Mutations in an antibody Fv modelled against a Microviridae nonstructural protein

Target, a nonstructural protein from unclassified Microviridae (possibly one domain of it): MKHAVFSVRDTCVGSFLLPMFFQNGAAAVRALGDAVNRPDKDNNFHQHPEHYQLYRVGDFDDETGMLESQVPEFLVDCQSLVR

Starting Fv, heavy chain (HC) and light chain (LC): VH: EVQLQESGPSLVKPSQTLSLTCSVTGDSVSDSVWSWIRKFPGNKLEYMGYIHLEGKASYHPSLKSRISITRDTSKNQYYLQLNSVTTEDTATYYCASGSFEVWGAGTTVTVSS VL: DIVLTQSPATLSVTPGDSVSLSCRASQSVFSSVHWYQQKSHESPRLLIKYASFRASGIPSRFSGSGSGTDFTLSINSVETEDFGMYFCQQLNRLPFTFGGGTKLEIK

Predicted structure:
Amino acid sequence: MKHAVFSVRDTCVGSFLLPMFFQNGAAAVRALGDAVNRPDKDNNFHQHPEHYQLYRVGDFDDETGMLESQVPEFLVDCQSLVR
Amino acid sequence: EVQLQESGPSLVKPSQTLSLTCSVTGDSVSDSVWSWIRKFPGNKLEYMGYIHLEGKASYHPSLKSRISITRDTSKNQYYLQLNSVTTEDTATYYCASGSFEVWGAGTTVTVSS
Amino acid sequence: DIVLTQSPATLSVTPGDSVSLSCRASQSVFSSVHWYQQKSHESPRLLIKYASFRASGIPSRFSGSGSGTDFTLSINSVETEDFGMYFCQQLNRLPFTFGGGTKLEIK
């Protein structure tokens, strides 16, 4: 089975955070939405959602162990996930 | 292969609402990000906004008070609604995938009395 | 909003010439710039993603470079089908603004 690989880009420094694995883009967007709306003062996704963007960056095949990269594909800005 | 096609009126009167449809084939409208872009006379392109996988939209700030982007998963379509149009909204309107790799052919909308 | 300034506004060349088109951002967009070609009566065609990656099906005579605020689209040995408008777009922050375009025309 292939698992989609995602990363959050910090637009203030132009770098990607450590990658995350989800079944698909919808799962990743939901998980990030939950993180954005967690009201901790030290949660940067909540404090500054306008700085973060979700990207799809590749696939991982759990039968072969192969990682396949792609040019990052924009999916959502975190400000759009604020409830 | 993903294909996009715009449809809607070519002429809209000032103060009315412009409504456009983008029909999506080759992908589910709920599985990707979808955008609206317009090109004004004089070759100026403007990114209007997008709708993401959870169905919420994000808009250009200058349009936020009068724009709506929505979708209908059963018809595999997404929509642009622009309220209170003026002659300055005359443009060619494009739907595009969130990666900007796939664009519709565009539809020219004239706002004129 | 991040302003993208393209220069020159018009570039007149003979087929076979090599050219460079400039896009300058009002603040750093890192590598988050796309380049498009648009011919008369056509939709925009994505040429270059994220400053330097050619989009699928784009001939190798097109290349992109730059980071931060200064970006260049290069066309090596212009062909007759290359004449038209060229736009840059930044994707660092919403709204994803476009440059004003460069018209590449036959001399």
């Amino acid at each position: 089975m292939k698992h989609a690989v995602f990363s959050v880009r910090d637009t203030c420094v132009g770098s990607f955070l450590l990658p995350m694995f989800f079944q698909n883009g919808a799962a990743a967007v939901r998980a990030l939405g939950d993180a954005v709306n967690r009201p901790d003062k030290d949660n940067n996704f909540h404090q500054h959602p306008e700085h973060y963007q979700l990207y799809r960056v590749g696939d991982f095949d759990d039968e072969t162990g192969m990682l396949e990269s792609q040019v990052p594909e924009f999916l959502v800005d975190c400000q759009s996930l604020v409830r | 292969e993903v294909q996009l096609q715009e449809s809607g009126p070519s002429l809209v009167k000032p103060s009315q609402t412009l409504s456009l449809t983008c029909s999506v084939t080759g992908d589910s409208v709920s599985d990707s990000v979808w955008s609206w872009i317009r090109k004004f006379p004089g070759n100026k392109l403007e990114y209007m906004g997008y709708i993401h996988l959870e169905g919420k939209a994000s808009y250009h700030p200058s349009l936020k008070s009068r724009i709506s982007i929505t979708r209908d998963t059963s018809k595999n379509q997404y929509y642009l609604q622009l309220n209170s149009v003026t002659t300055e909204d005359t443009a060619t309107y494009y739907c595009a995938s969130g990666s900007f790799e796939v664009w519709g052919a565009g539809t020219t909308v004239t706002v004129s009395s | 909003d991040i302003v993208l300034t393209q220069s020159p506004a018009t570039l007149s060349v003979t087929p076979g010439d090599s050219v460079s088109l400039s896009c300058r951002a009002s603040q750093s967009v890192f590598s988050s710039v796309h380049w498009y070609q648009q011919k008369s009566h056509e939709s925009p065609r994505l040429l270059i993603k994220y400053a330097s990656f050619r989009a699928s099906g784009i001939p190798s005579r097109f290349s992109g470079s730059g980071s931060g605020t200064d970006f260049t689209l290069s066309i090596n040995s212009v062909e007759t089908e290359d004449f038209g408008m060229y736009f840059c777009q930044q994707l660092n922050r919403l709204p994803f603004t476009f440059g004003g375009g460069t018209k590449l025309e036959i001399k």

The site comprised strand residues R9, G14, Q53, Y55 and E73–D77, loop residues T11–V13, V71 and P72, and helical residues including G25, A26, V29, R30, S80 and L81. Binder residues are prefixed HC or LC, and unprefixed residues belong to the target. Numbering is sequential along each chain, not by an antibody scheme. All structures and changes in binding described here were computed, and none was measured. Each trial was built on and compared with the incumbent, the best design up to that point.

1. LC F96W was favored by the calculation and became the incumbent. This CDR-L3 residue lay against F74 both before and after, so the larger indole ring may have covered that aromatic side chain more fully. LC Y50 lost its packing against P72.

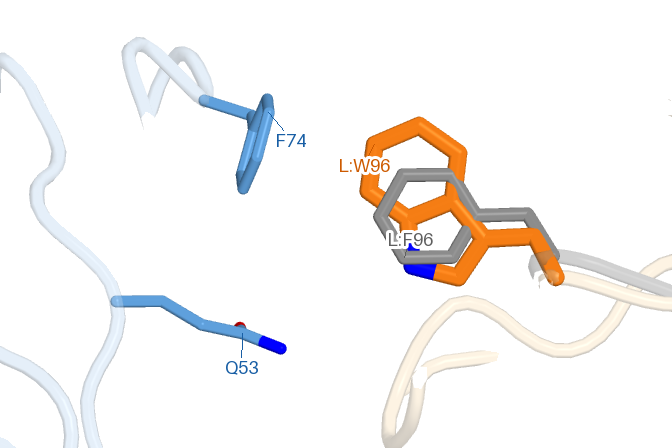
LC F96W with target Q53 and F74; in the close-ups, the old side chain is gray, the new one orange and the target residues blue. Here and below, any dashes link polar atoms that lie close in one sampled model; some don't hold up in repeat predictions, and the text doesn't count them.

2. With LC L91N, computed binding went down, and the mutation was dropped. Leucine and asparagine alike only grazed Q53 and Y55 from CDR-L3, and HC K56 actually gained hydrogen bonds to the S80 and V82 backbone. The contacts did not explain the decline.

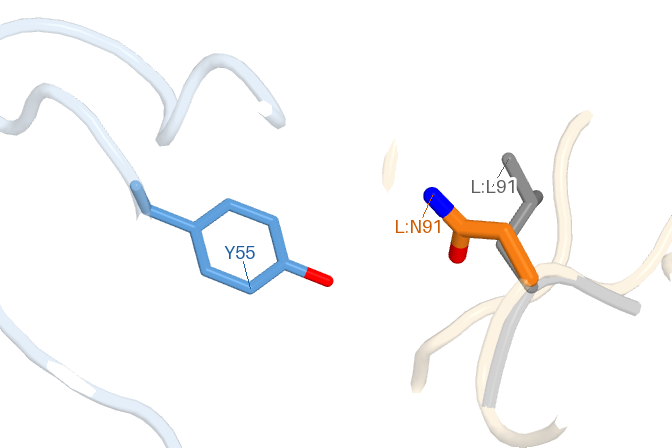
LC L91N with target Y55.

3. HC S99N was predicted to be harmless but no improvement, so the incumbent stayed. The CDR-H3 serine had no persistent contact with the target, and asparagine merely brushed E73, consistent with a position at the margin of the interface.

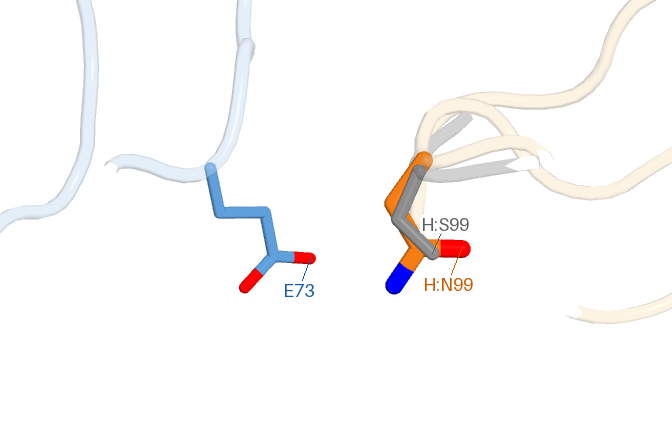
HC S99N with target E73.

4. LC F30Y+L94S was computed to be unfavorable and was discarded. In CDR-L1, tyrosine preserved the phenylalanine's packing along C12, V13 and G14 and added a hydrogen bond to the C12 backbone. In CDR-L3, serine gave up the leucine's contact with D77, which also lost a hydrogen bond from HC S58. The losses around D77 may have outweighed new hydrogen bonds here and elsewhere, but the mutations were not tested separately.

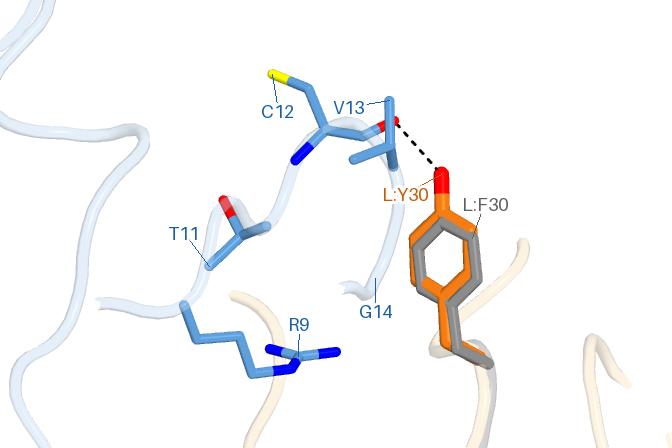
LC F30Y with target R9 and T11–G14.

5. Predicted affinity decreased with HC Y50G, which was not kept. The CDR-H2 tyrosine had rested against F74 and V76 while hydrogen-bonding to both the backbone and side chain of D77. Glycine, with no side chain, supplied none of this, and the bond from HC S58 to D77 also disappeared.

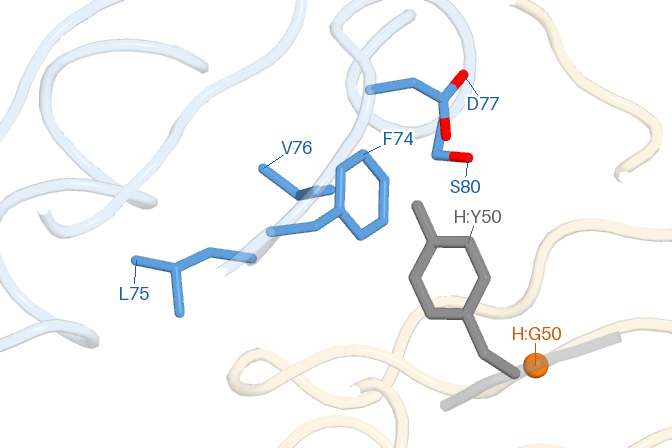
HC Y50G with target F74–D77 and S80.

6. HC L53S+LC V29W was strongly disfavored by the calculation and was rejected. The CDR-H2 leucine had sat against G25, while the CDR-L1 valine had only skimmed R9. The mutant could not be placed reliably on the target, so its contacts were unknown. Loss of a nonpolar contact or distortion of CDR-L1 by the bulky tryptophan could have been responsible.

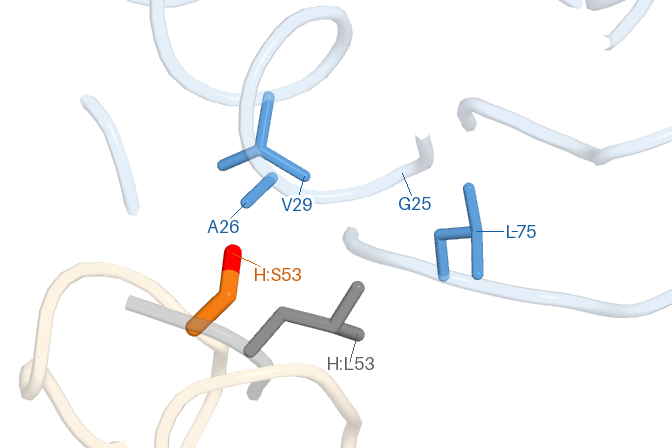
HC L53S with target G25, A26, V29 and L75.

7. LC S32T+L94Y was predicted to be harmful, leaving the incumbent in place. The CDR-L1 serine had hydrogen-bonded to R9, whereas threonine, though also carrying a hydroxyl, scarcely reached it. Tyrosine at LC 94 lost the contact with D77, as serine had in trial 4. Either loss could have mattered, and gains by HC Y50 at S80 and HC H52 at L81 evidently did not compensate.

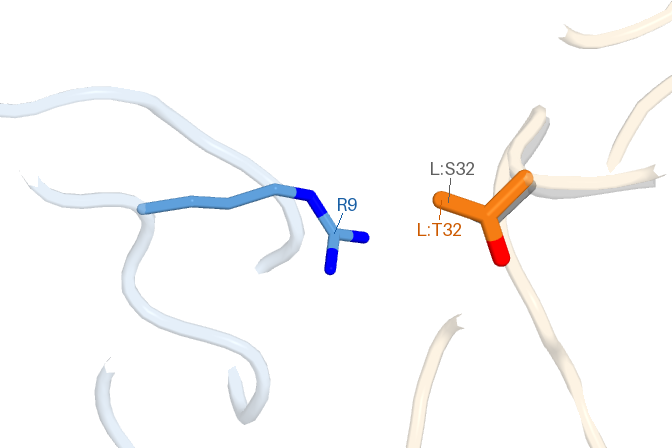
LC S32T with target R9.

8. Computed binding went down sharply with HC Y50D, and it was set aside. Like glycine, aspartate retained none of the tyrosine's interactions with F74, V76 and D77. It probably also brought a negative charge near D77 and a nonpolar surface, which would account for a larger penalty than simply removing the side chain.

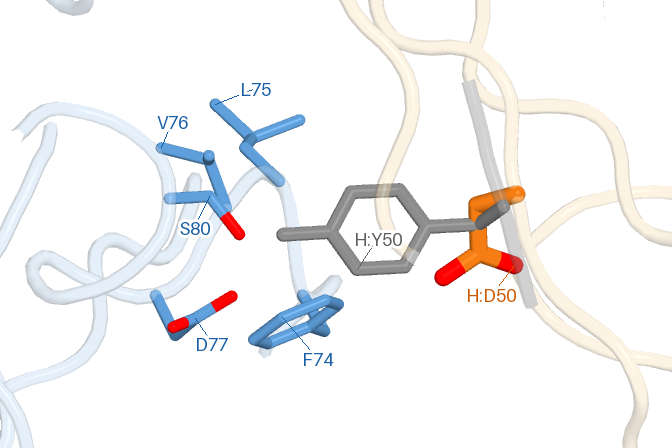
HC Y50D with target F74–D77 and S80.

9. With HC E54L+LC F53L, predicted affinity increased, and both mutations entered the incumbent. The CDR-H2 glutamate had formed a salt bridge with R30; leucine gave this up but kept contact with V29 and R30 and extended it to A26. In CDR-L2, leucine settled against V71, which the phenylalanine had not steadily touched in the preceding incumbent. LC N92 also gained a hydrogen bond to the T11 backbone. Better nonpolar packing was a plausible cause, although neither mutation could be credited alone.

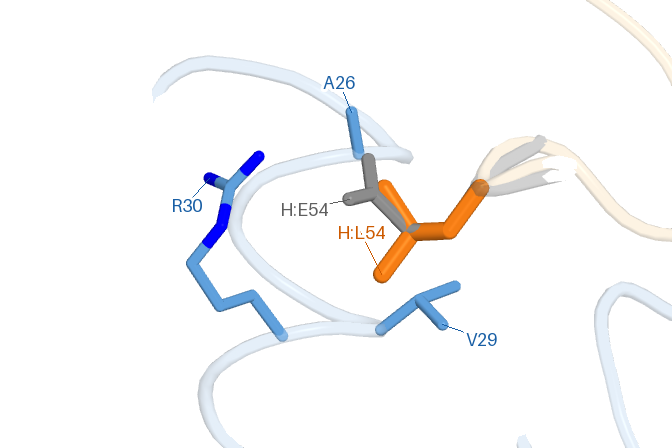
HC E54L with target A26, V29 and R30.

10. HC S99N+LC L53T left computed binding essentially unchanged and was not adopted. Neither residue at HC 99 engaged the target steadily. Threonine at LC 53 kept only a glancing contact with V71, while HC K56 gained a hydrogen bond to the S80 backbone. Close packing of LC 53 against V71 therefore appeared dispensable in this combination.

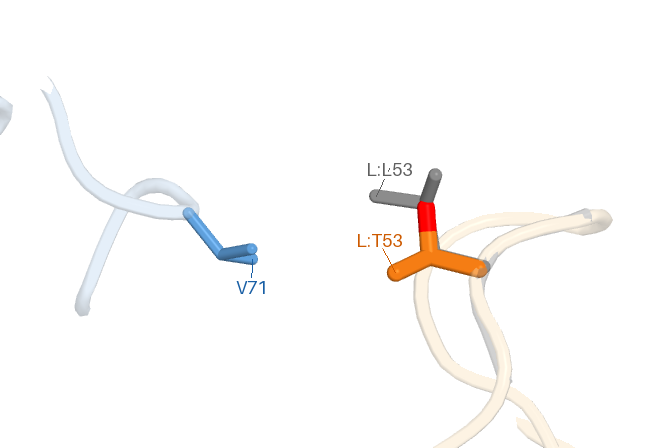
LC L53T with target V71.

11. LC F30R was computed to be highly unfavorable and went no further. Arginine still lay along V13 and G14 and hydrogen-bonded to the C12 backbone, but no longer packed against C12. The bonds from LC S32 to R9 and from LC N92 to T11 were lost too. Replacing a flat ring with a flexible, positively charged chain near R9 may have unsettled this whole patch.

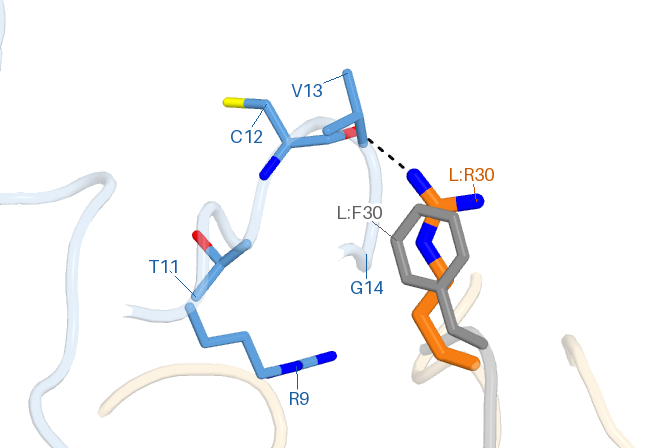
LC F30R with target R9 and T11–G14.

12. The calculation disfavored LC N92D, and asparagine was retained. In CDR-L3 it had hydrogen-bonded to R9 and the T11 backbone, and through its own backbone to Q53. Aspartate kept the Q53 bond and formed a salt bridge with R9, but lost the T11 bond, perhaps because its side chain cannot donate a hydrogen bond. LC F30 also lost contact with C12. Charge pairing apparently did not repay these losses.

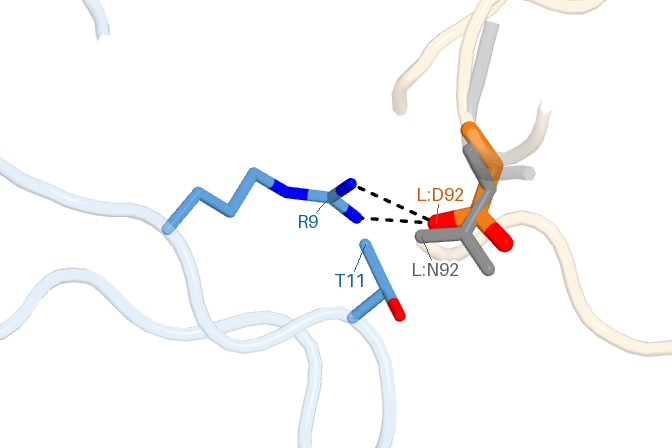
LC N92D with target R9 and T11.

13. HC V33P+S99N was predicted to be helpful, and the pair was carried forward. In CDR-H1, valine had contacted L75, whereas proline's compact, nonpolar ring met both F74 and L75. Asparagine at HC 99 only brushed E73. Nearby, HC H52 gained contact with L81 and HC L53 with V29, although HC S58 lost its bond to D77. Since HC S99N had been neutral in trial 3, proline was the likelier contributor, but it was not tested alone.

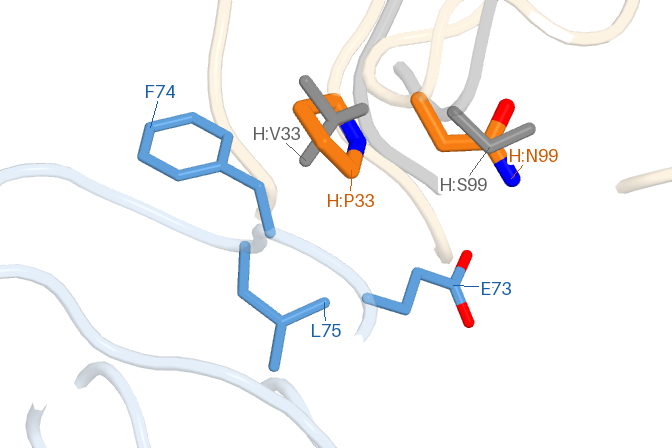
HC V33P+S99N with target E73, F74 and L75.

14. LC Y50F made no appreciable difference to predicted affinity, and the incumbent stood. The CDR-L2 tyrosine had touched V71 and hydrogen-bonded to the P72 backbone. Phenylalanine lacked that bond but lay against both residues, suggesting that the hydroxyl was expendable when the ring remained.

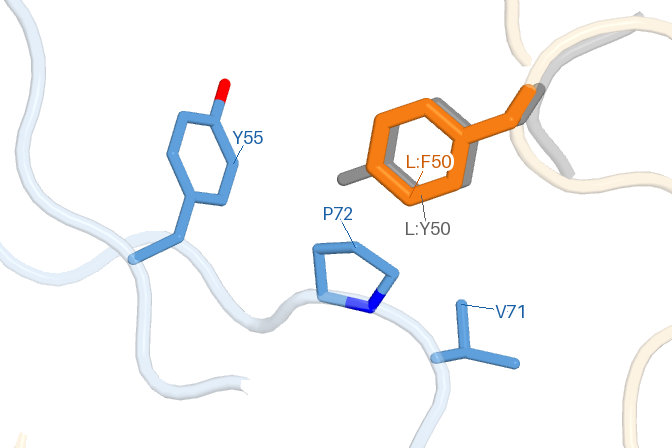
LC Y50F with target Y55, V71 and P72.

15. Computed binding went down with HC L53F+L54R, and neither mutation was kept. Phenylalanine added A26 to the leucine's contacts with G25 and V29. Arginine at HC 54 kept V29 but lost R30, possibly through repulsion between like charges, and HC H52 lost contact with L81. Crowding by the larger ring could not be excluded as a cause.

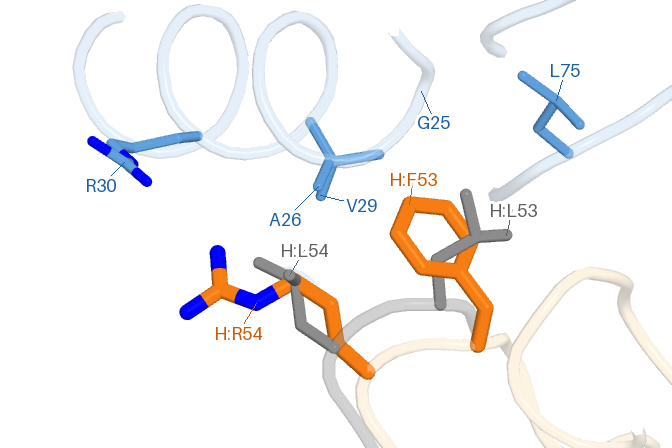
HC L53F+L54R with target G25, A26, V29, R30 and L75.

The best design was that of trial 13, carrying HC V33P+E54L+S99N and LC F53L+F96W. It was predicted to bind far better than the starting Fv, and its interface was modelled with confidence.

Final Fv: VH: EVQLQESGPSLVKPSQTLSLTCSVTGDSVSDSPWSWIRKFPGNKLEYMGYIHLLGKASYHPSLKSRISITRDTSKNQYYLQLNSVTTEDTATYYCASGNFEVWGAGTTVTVSS VL: DIVLTQSPATLSVTPGDSVSLSCRASQSVFSSVHWYQQKSHESPRLLIKYASLRASGIPSRFSGSGSGTDFTLSINSVETEDFGMYFCQQLNRLPWTFGGGTKLEIK

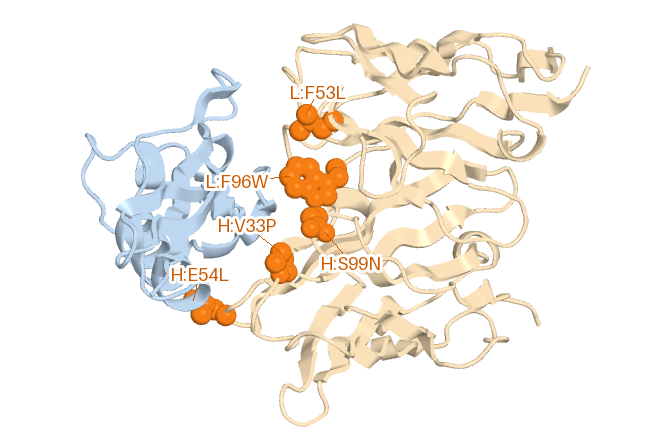
The final complex, with the target in pale blue, the binder in pale orange and side chains that differ from the start as orange spheres.

Overall, the predictions favored aromatic and nonpolar cover of the F74–D77 strand: tryptophan at LC 96, tyrosine at HC 50 to combine packing with hydrogen bonds to D77, and probably proline at HC 33. Along C12–G14 they favored phenylalanine at LC 30, with neutral hydrogen-bonding residues, LC S32 and LC N92, beside R9. Leucines at HC 53 and HC 54 appeared to suit the G25–R30 helix, and those at LC 91 and LC 94 seemed best retained, although the evidence at HC 53, HC 54 and LC 94 came only from paired mutations. HC 99 and LC 53 appeared tolerant, and either tyrosine or phenylalanine served at LC 50. The predictions argued against removing the HC 50 ring and against introducing charge at HC 50, LC 30 or LC 92, even where a salt bridge resulted.